Side-chain replacements in an antibody Fv modelled against a bacterial pyrophosphokinase

The target is 2-amino-4-hydroxy-6-hydroxymethyldihydropteridine pyrophosphokinase from Bacteroidota, with the sequence: MNTAIVMLGSNYNKEDNIEIAKAKLNEYFEILRESSLMHTEPIGQKYKTKFLNQAVQLFSDESARDTIRHFKNIENDLGRSAQTNIAGVVPIDIDLIFWNGKQKRSDYDKYDFVKQCVDEIIDRSKFKIQD

The starting antibody Fv has the sequences: VH: EVQLVESGGGLVQPGGSLRLSCAASGFTVSDSLMSWVRQAPGKGLEWVASIRAGYDTTDYADSVKGRFTISADTSKNTAYLQMNSLRAEDTAVYYCARVGEPFGPLDLWGQGTLVTVSS VL: DIQMTQSPSSLSASVGDRVTITCRASQDIESKLAWYQQKPGKAPKLLIYSASTLQSGVPSRFSGSGSGTDFTLTISSLQPEDFATYYCQQKYRRLFTFGQGTKVEIK

Structure prediction before any mutation:
Amino acid sequence: MNTAIVMLGSNYNKEDNIEIAKAKLNEYFEILRESSLMHTEPIGQKYKTKFLNQAVQLFSDESARDTIRHFKNIENDLGRSAQTNIAGVVPIDIDLIFWNGKQKRSDYDKYDFVKQCVDEIIDRSKFKIQD
Amino acid sequence: EVQLVESGGGLVQPGGSLRLSCAASGFTVSDSLMSWVRQAPGKGLEWVASIRAGYDTTDYADSVKGRFTISADTSKNTAYLQMNSLRAEDTAVYYCARVGEPFGPLDLWGQGTLVTVSS
Amino acid sequence: DIQMTQSPSSLSASVGDRVTITCRASQDIESKLAWYQQKPGKAPKLLIYSASTLQSGVPSRFSGSGSGTDFTLTISSLQPEDFATYYCQQKYRRLFTFGQGTKVEIK
């Protein structure tokens, strides 16, 4: 049994796409905790609309690779494509931040909104960060 | 010794309520996914509900949603099934089981408790 | 929802026979399947998990095979104590589904 913390982000149909993504995640994984939703300005010059973000904690009985494969499939199902990517439209991003307490993305250290969302979950759960 | 012991079954009229208990020993309920599975007389196995006790997250079969509530008291190492608005078709032996890994085999079962819903 | 269909619903066999029970899932469940034995008046007992992994303490005459949608439980040489009902079970998603069961009778 594996514990993951993931960040959800969307700049298009934001609330609907986050709820749909969580429903799809919940078909494969047990969602244990959710952070508050957080609005942020886009990062970089590619994206022109504000994002809505949320962290979730999951249990997965699959490998990290297969878990990420489900994330990619959900992103594609909600409309991720070369065309939306060029247009700066993100229906949904699902990023693995921690796996079994091991950090997988620098975003946690780099962006205040990632740290704030993830810390809401860490403070309320048995999840422990490993170095 | 690792075991599960169910209690609380009995005879109840339609529309009535019962609360089943599943006392665990030899392992920690708060670290486990616990499940209730029922079997009507002469019939097969039917999953009813599951709880990840340490997080209080639950799932229910459609046939019991809104009527049954699974819960756990981690200080007593015990899971519960509150059954309300009971119907004749809820008559069954109710088993408590631990959900194992990988991929959810039920690796530990209690001996079951009989619930009879009859006028 | 994923439906699990077992066949046959019952069978009779002699001691020493090779017995084969099948289970079909309504969609691809990879290898996320378990088999159980249940004797009359008793709780089910886990035999096989992950489609083919034998649970500790289960006799080696039991074996499982298959992946995707089609799965098989085999008893290589039926013994008198194998009189029971056998169930398959999946948990590919969050919900559990059992097959209807296969009753094995020994003559």
């Amino acid at each position: 049994m594996n514990t993951a913390i993931v960040m959800l982000g969307s700049n298009y149909n934001k609330e609907d796409n986050i709820e749909i993504a969580k429903a799809k995640l919940n078909e494969y994984f047990e969602i244990l905790r959710e952070s508050s939703l957080m609005h942020t300005e886009p990062i970089g010059q590619k994206y022109k609309t504000k994002f809505l973000n949320q962290a979730v904690q999951l249990f997965s009985d699959e490998s990290a690779r297969d878990t990420i494969r489900h994330f990619k499939n959900i992103e594609n199902d909600l409309g991720r494509s070369a065309q939306t990517n060029i247009a700066g439209v993100v229906p949904i991003d699902i990023d693995l931040i921690f796996w079994n307490g091991k950090q997988k993305r620098s975003d946690y250290d780099k962006y205040d909104f990632v740290k704030q969302c993830v810390d809401e979950i860490i403070d309320r759960s048995k999840f422990k960060i490993q170095d | 010794e690792v075991q599960l012991v169910e209690s609380g079954g009995g005879l109840v009229q339609p529309g009535g309520s019962l609360r089943l208990s599943c006392a665990a020993s030899g392992f920690t309920v708060s670290d486990s996914l616990m499940s209730w599975v029922r079997q009507a007389p002469g019939k097969g196995l039917e999953w009813v509900a599951s709880i990840r006790a340490g997080y209080d997250t639950t799932d229910y079969a459609d046939s019991v949603k809104g009527r049954f509530t699974i819960s756990a008291d981690t200080s007593k190492n015990t899971a519960y099934l509150q059954m309300n608005s009971l119907r004749a078709e809820d008559t069954a032996v109710y088993y408590c089981a631990r959900v194992g890994e990988p991929f959810g085999p039920l690796d530990l079962w209690g001996q079951g408790t009989l619930v009879t819903v009859s006028s | 929802d994923i439906q699990m269909t077992q066949s046959p619903s019952s069978l009779s066999a002699s001691v020493g026979d090779r017995v084969t029970i099948t289970c079909r899932a309504s969609q691809d469940i990879e290898s996320k399947l378990a088999w159980y034995q249940q004797k009359p008046g008793k709780a089910p007992k886990l035999l096989i998990y992950s489609a083919s992994t034998l649970q500790s303490g289960v006799p080696s005459r039991f074996s499982g095979s298959g992946s995707g949608t089609d799965f098989t439980l085999t008893i290589s040489s039926l013994q008198p104590e194998d009189f029971a009902t056998y169930y398959c079970q999946q948990k590919y998603r969050r919900l559990f589904t059992f097959g209807q069961g296969t009753k094995v009778e020994i003559k």

All structures and binding effects described here are computed, and none is measured. Antibody residues are marked HC (heavy chain) or LC (light chain) and numbered sequentially along each chain. Unmarked residues belong to the target.

The site spans helical residues Asn26, Glu27 and Tyr28, strand residues Glu30, Leu32 and Phe59, and loop residues Met1, Asp61 and Glu62, with a helix bearing Asp66, Arg69, His70 and Asn73 alongside. The heavy chain covers the strands, and LC CDR3 meets the stretch from Asn26 to Glu30. Each candidate is made from, and compared with, the best design so far, called the parent sequence.

The first candidate combines HC Ser30Gln and HC Tyr55Trp. The serine, in CDR1, grazes Lys126, while the tyrosine, in CDR2, rests on Leu32, Arg33 and Phe59 and makes a backbone hydrogen bond to Arg33. The predicted outcome is a loss of binding. No reliable pose emerges. The larger indole may fit poorly against the strands, but neither replacement is tested alone.

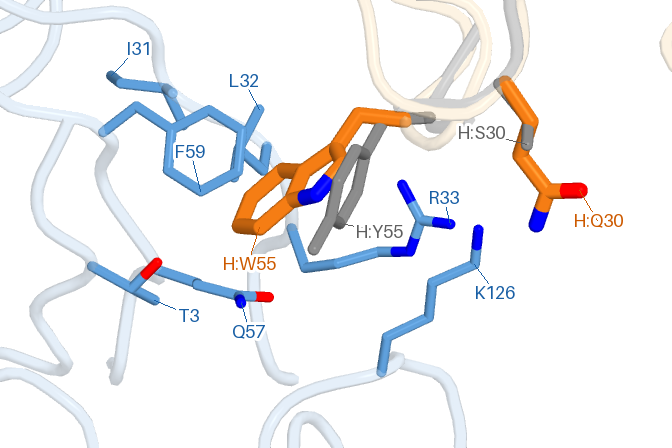
HC Tyr55Trp and HC Ser30Gln on the parent's pose near Leu32, Arg33, Phe59 and Lys126, with old side chains gray, new ones orange and target residues blue. The close-ups each come from a single predicted structure, whose polar contacts are dashed; only those that persist from model to model count as bonds in the text.

Next come HC Thr57Ser and LC Tyr92Trp. The CDR2 threonine hydrogen-bonds to Glu30, and the CDR3 tyrosine lightly brushes Tyr28 and His70. This variant's computed binding is weaker than the parent's, and its placement is uncertain. Serine keeps the hydroxyl but loses a methyl group, while tryptophan adds bulk, and either could be responsible.

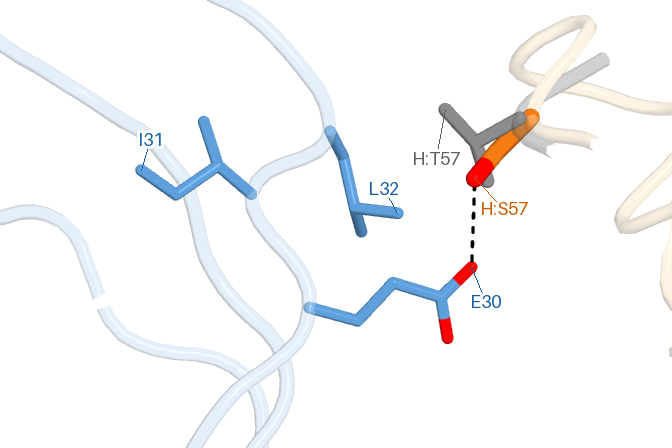
HC Thr57Ser beside Glu30, Ile31 and Leu32.

HC Tyr55Asn and HC Phe103Met replace two aromatic residues, one lying on Leu32, Arg33 and Phe59, the other reaching from CDR3 to Asp61. The prediction is for weakened binding, without a dependable pose. A small polar amide plausibly covers the hydrophobic strand surface less well than tyrosine, although the methionine's share is unknown.

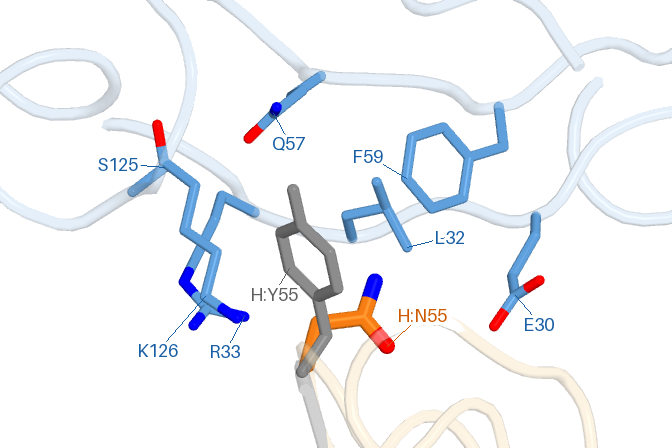
HC Tyr55Asn on the parent's pose near Leu32, Arg33 and Phe59.

HC Thr57Leu is paired with LC Arg94Gln. The threonine offers its hydroxyl to Glu30, while the CDR3 arginine lies along Asn26, Glu27, Phe29 and Glu30, hydrogen-bonding to Asn26 and the neighbouring backbone. Carrying both, the antibody is expected to bind more weakly than the parent sequence. The model cannot place it securely. Removing a positive charge beside acidic residues is one possible cause.

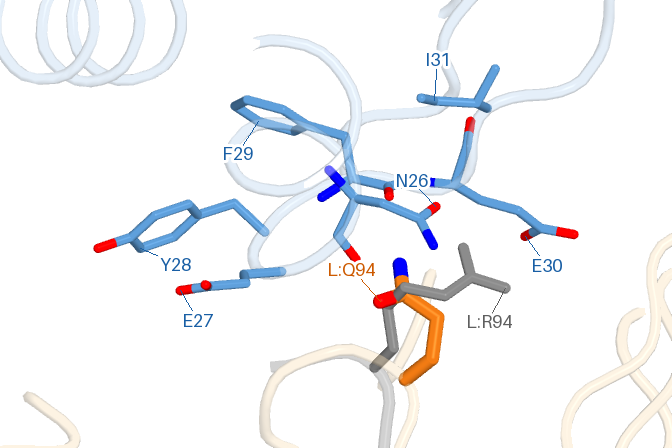
LC Arg94Gln on the parent's pose beside Asn26 through Ile31.

The following candidate carries LC Glu30Tyr and LC Arg93Lys. The CDR1 glutamate sits near the like-charged Glu62, and the CDR3 arginine packs against Glu27 and Tyr28, forming a salt bridge with the former and a hydrogen bond with the latter. The modelled outcome is a gain in binding, and this becomes the parent sequence.

LC Tyr30 leans on Arg69 and hydrogen-bonds to it, while LC Lys93 preserves the salt bridge and the packing on Tyr28. Elsewhere, LC Tyr92 settles against His70 and HC Pro102 against Met1, though HC Glu101 loses its bond to the Met1 backbone. Exchanging a repulsion for a useful contact is a likely explanation, but the credit belongs to the pair.

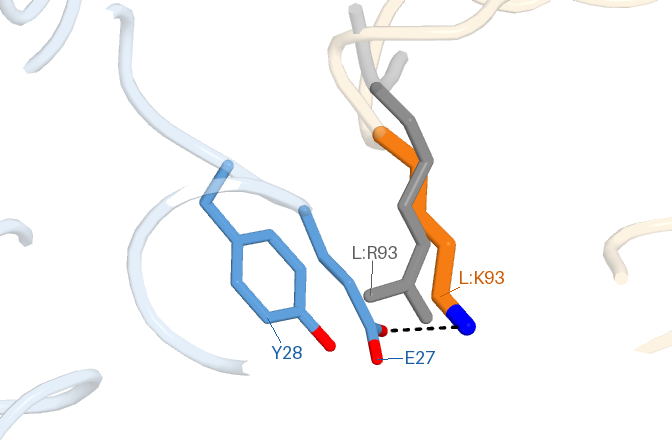
LC Arg93Lys beside Glu27 and Tyr28.

HC Asp59Glu and LC Arg94Phe alter a CDR2 residue that scarcely reaches Asn26 and the arginine that hydrogen-bonds along Asn26, Glu27 and Phe29. Predicted binding is far weaker than the parent's, and no trustworthy pose remains. Phenylalanine has neither charge nor side-chain donors, which probably suits this polar stretch badly, though the longer acid may also contribute.

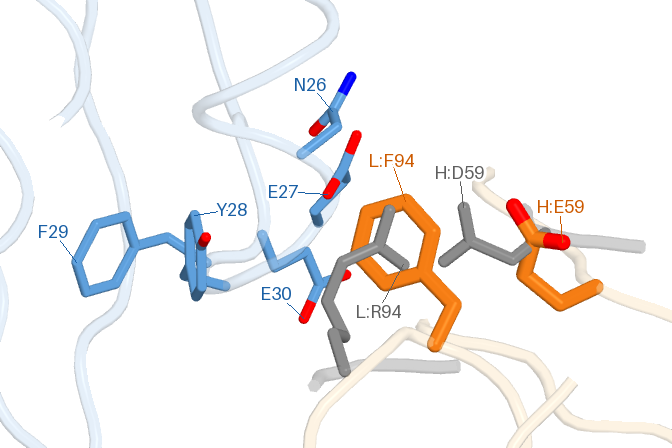
LC Arg94Phe and HC Asp59Glu near Asn26 through Glu30.

LC Tyr92Ile, made alone, replaces the ring that now rests against Tyr28 and His70. Binding is predicted to be greatly weakened, with the docking left unresolved. A shorter, branched side chain presumably cannot reproduce the tyrosine's fit against those two rings.

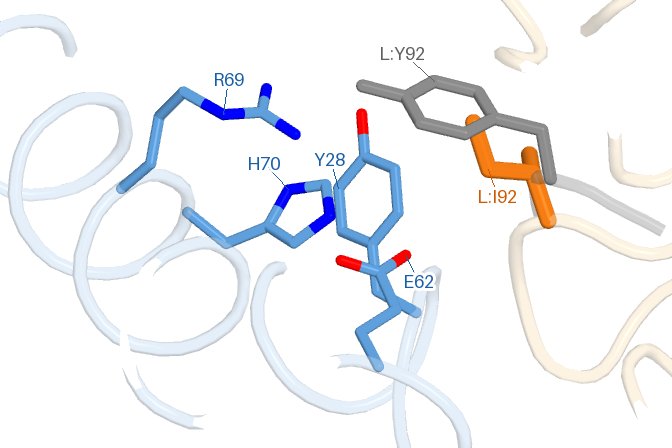
LC Tyr92Ile on the parent's pose near Tyr28, Arg69 and His70.

Another candidate joins HC Arg52Pro to HC Phe103Asp. The CDR2 arginine forms a salt bridge with Glu30 and lies against Phe59, while the phenylalanine touches Glu30 and Asp61. With these replacements, the computed interaction is much weaker than the parent's and has no settled geometry. Proline forfeits the salt bridge and may distort the loop, but this pair alone cannot assign the cost.

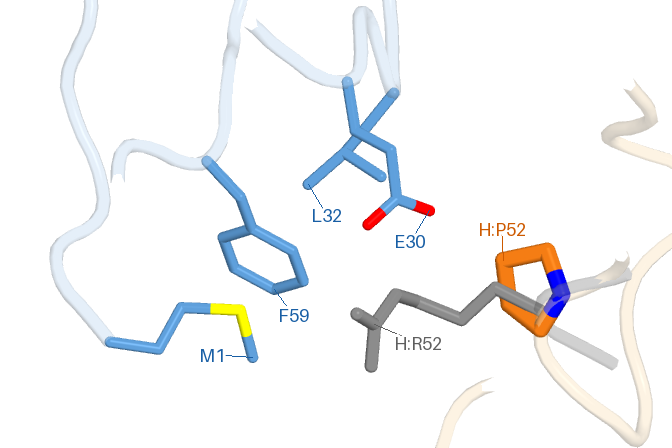
HC Arg52Pro on the parent's pose near Met1, Glu30, Leu32 and Phe59.

HC Phe103Leu and LC Tyr92Phe trim the side chains facing Glu30 and Asp61 in one case, and Tyr28 and His70 in the other. The expected outcome is a loss of binding. The pose is again uncertain. The tyrosine's hydroxyl may matter as well as its ring, although the leucine confounds that reading.

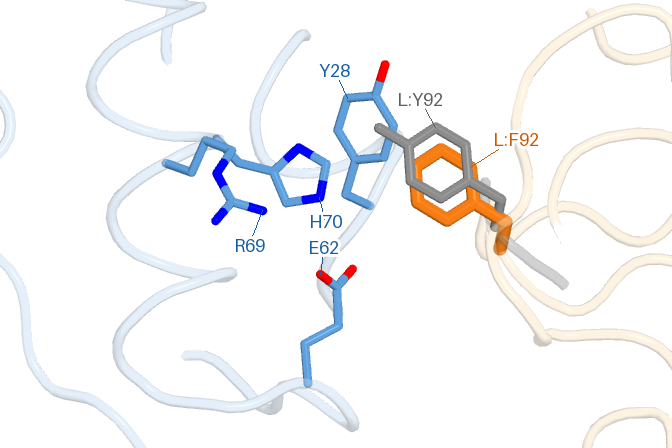
LC Tyr92Phe near Tyr28, Glu62, Arg69 and His70.

HC Pro102His changes a CDR3 residue that nestles against Met1 and Asp61. The variant's modelled binding falls far below the parent's, and no convincing complex forms. Proline may hold the loop in shape, or the space may be too tight for histidine.

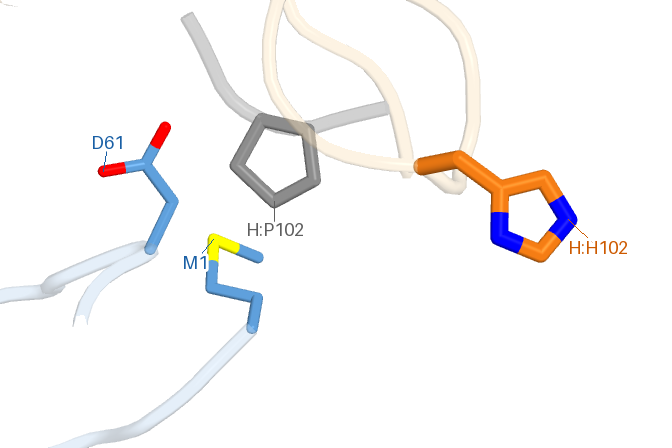
HC Pro102His on the parent's pose beside Met1 and Asp61.

HC Thr57Tyr comes with LC Lys32Thr. In this parent the threonine touches Leu32, and the CDR1 lysine makes salt bridges with Asp61 and Glu62. The prediction is sharply weakened binding, with no reliable placement. Losing the charge that faces the acidic loop is a plausible cause, as is crowding by the tyrosine.

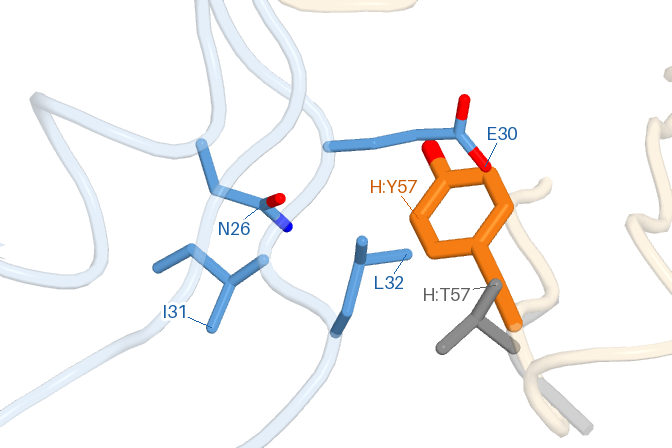
HC Thr57Tyr on the parent's pose near Glu30, Ile31 and Leu32.

HC Phe103Asp is now made alone, removing the ring that lies against Glu30 and Asp61. Carrying it, the antibody forms a stronger predicted interaction, and it becomes the parent sequence.

The pose shifts, and HC Asp103 makes a backbone-to-backbone hydrogen bond with Asp61. HC Arg52 gains a salt bridge to Asp61, HC Tyr55 reaches Met1, and HC Glu101 recovers its bond to the Met1 backbone. HC Tyr55 gives up its bond to Arg33, HC Thr57 leaves Leu32, and HC Pro102 leaves Met1. Because the new carboxylate sits near Glu62 and Asp66, the benefit probably comes from reseating the loop rather than from charge. The result also implicates HC Arg52Pro in the earlier paired loss.

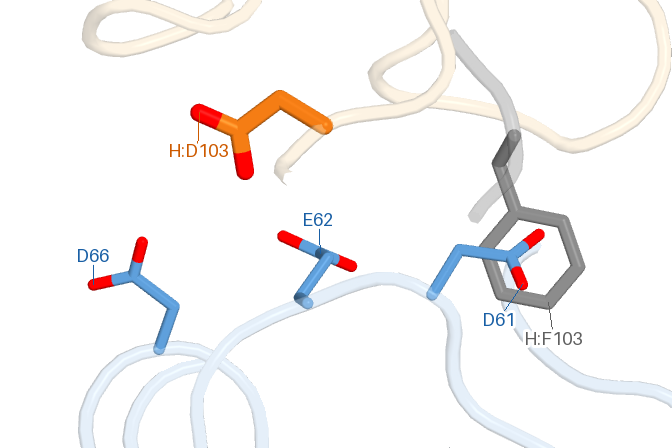
HC Phe103Asp beside Asp61, Glu62 and Asp66, with the old binder laid onto the new pose.

HC Thr57Leu is likewise made alone, where the threonine once more hydrogen-bonds to Glu30. The computed outcome is no real change in binding, so the parent stays. Leucine packs against Glu30 and Phe59, and LC Arg94 adds packing on Asn26. The new surface contact seems to offset the lost hydrogen bond.

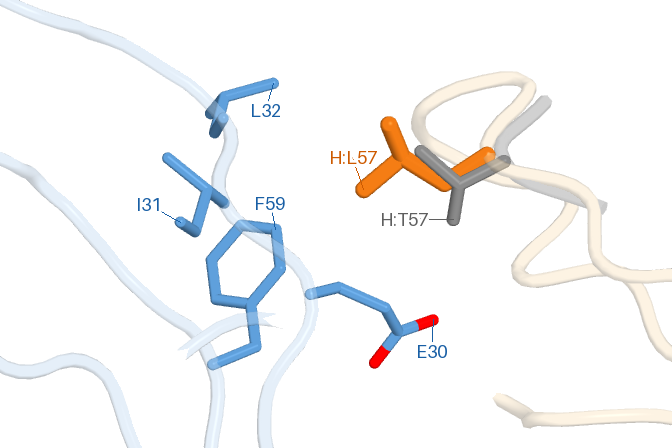
HC Thr57Leu near Glu30, Leu32 and Phe59.

HC Thr57Leu is then combined with LC Arg94Lys. The threonine bonds to Glu30, while the arginine bonds to the backbone of Asn26 and Glu27 and lies over Tyr28, Phe29 and Glu30. This variant's predicted binding is far stronger than the parent's, and both replacements are carried forward.

HC Leu57 covers Glu30, Leu32 and Phe59. LC Lys94 keeps the backbone bonds, adds hydrogen bonds to the Asn26 side chain and Phe29 backbone, and packs along Asn26, Glu27 and Tyr28. Since leucine alone is neutral, the lysine appears decisive, though it may need the leucine. Its compact ammonium group probably fits among these acceptors better than a broad guanidinium, while keeping the charge that glutamine and phenylalanine lack.

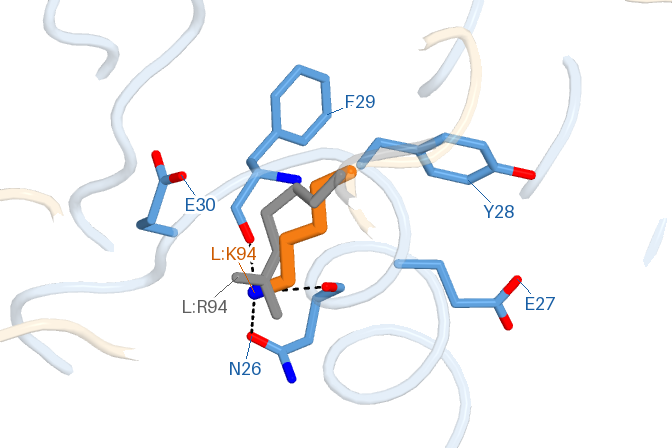
LC Arg94Lys beside Asn26, Glu27, Tyr28, Phe29 and Glu30.

HC Asp31Ser alters a CDR1 residue with no persistent target contact. Binding is predicted to be essentially unchanged, and the replacement is not kept. Serine also stays clear of the target, which likely explains the indifference.

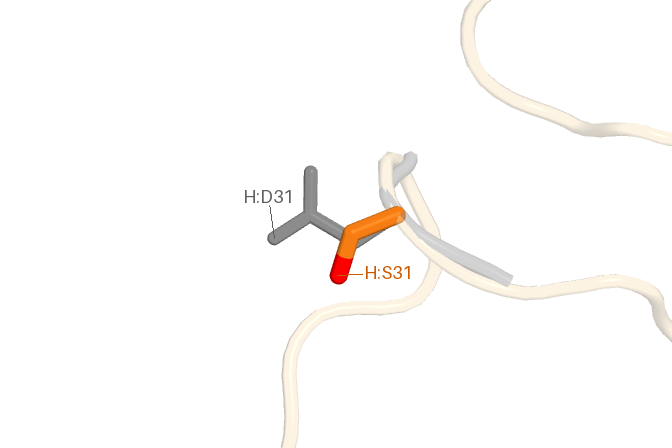
HC Asp31Ser, with no target residue close enough to be drawn.

HC Leu57Val and HC Asp103Glu shorten the side chain covering Glu30, Leu32 and Phe59 and lengthen the one whose backbone bonds to Asp61. Carrying them, the antibody is expected to bind more weakly than the parent sequence. Valine reaches only Glu30, and glutamate loses the backbone bond while remaining near Glu62 and Asp66. Either loss could outweigh the packing that LC Lys94 gains on Phe29.

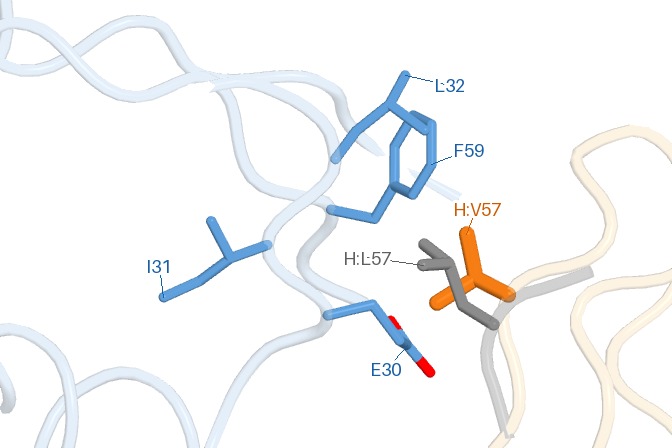
HC Leu57Val near Glu30, Leu32 and Phe59.

LC Tyr92Glu replaces a tyrosine that packs against Tyr28 and His70 and now hydrogen-bonds to Asn73. The modelled outcome is a loss of binding. Glutamate still touches Tyr28 and forms a salt bridge with Arg69, but it abandons His70 and Asn73 and approaches Glu62. LC Lys91 also loses its salt bridge to Asp61. The new ion pair apparently cannot repay these costs.

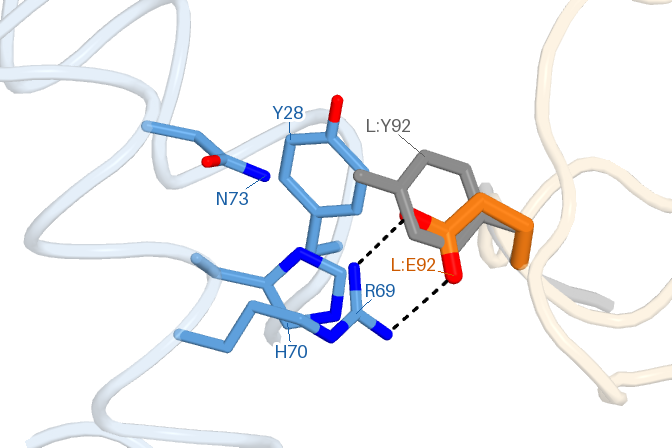
LC Tyr92Glu near Tyr28, Arg69, His70 and Asn73.

The best design overall carries HC Thr57Leu, HC Phe103Asp, LC Glu30Tyr, LC Arg93Lys and LC Arg94Lys. Its interface is confidently modelled, and its predicted binding is far stronger than that of the starting antibody.

Its sequences are: VH: EVQLVESGGGLVQPGGSLRLSCAASGFTVSDSLMSWVRQAPGKGLEWVASIRAGYDLTDYADSVKGRFTISADTSKNTAYLQMNSLRAEDTAVYYCARVGEPDGPLDLWGQGTLVTVSS VL: DIQMTQSPSSLSASVGDRVTITCRASQDIYSKLAWYQQKPGKAPKLLIYSASTLQSGVPSRFSGSGSGTDFTLTISSLQPEDFATYYCQQKYKKLFTFGQGTKVEIK

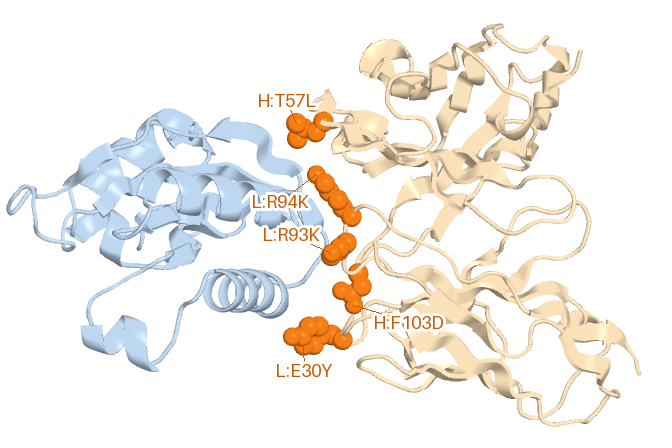
The whole final complex, with the target pale blue, the antibody pale orange and side chains that differ from the start as orange spheres.

The predictions favor positive charges facing this largely acidic site: HC Arg52 at Glu30 and Asp61, LC Lys91 at Asp61, LC Lys32 at Glu62 and Asp66, and LC Lys93 at Glu27. At LC 94 they favor lysine, which donates hydrogen bonds around Asn26 and Phe29. Tyrosines suit LC 30 and LC 92, against Arg69, His70, Asn73 and Tyr28, while HC Tyr55 and HC Leu57 cover Leu32 and Phe59. HC CDR3 fares best with Pro102 and Asp103, whose backbone meets Asp61.

The predictions disfavor exchanging LC Tyr92 or HC Pro102 and, on the less direct evidence of paired replacements, removing the positive charges or changing HC Tyr55. Acidic side chains near Glu62 are generally best avoided, unless, as with HC Asp103, they come with a better modelled fit of the whole loop.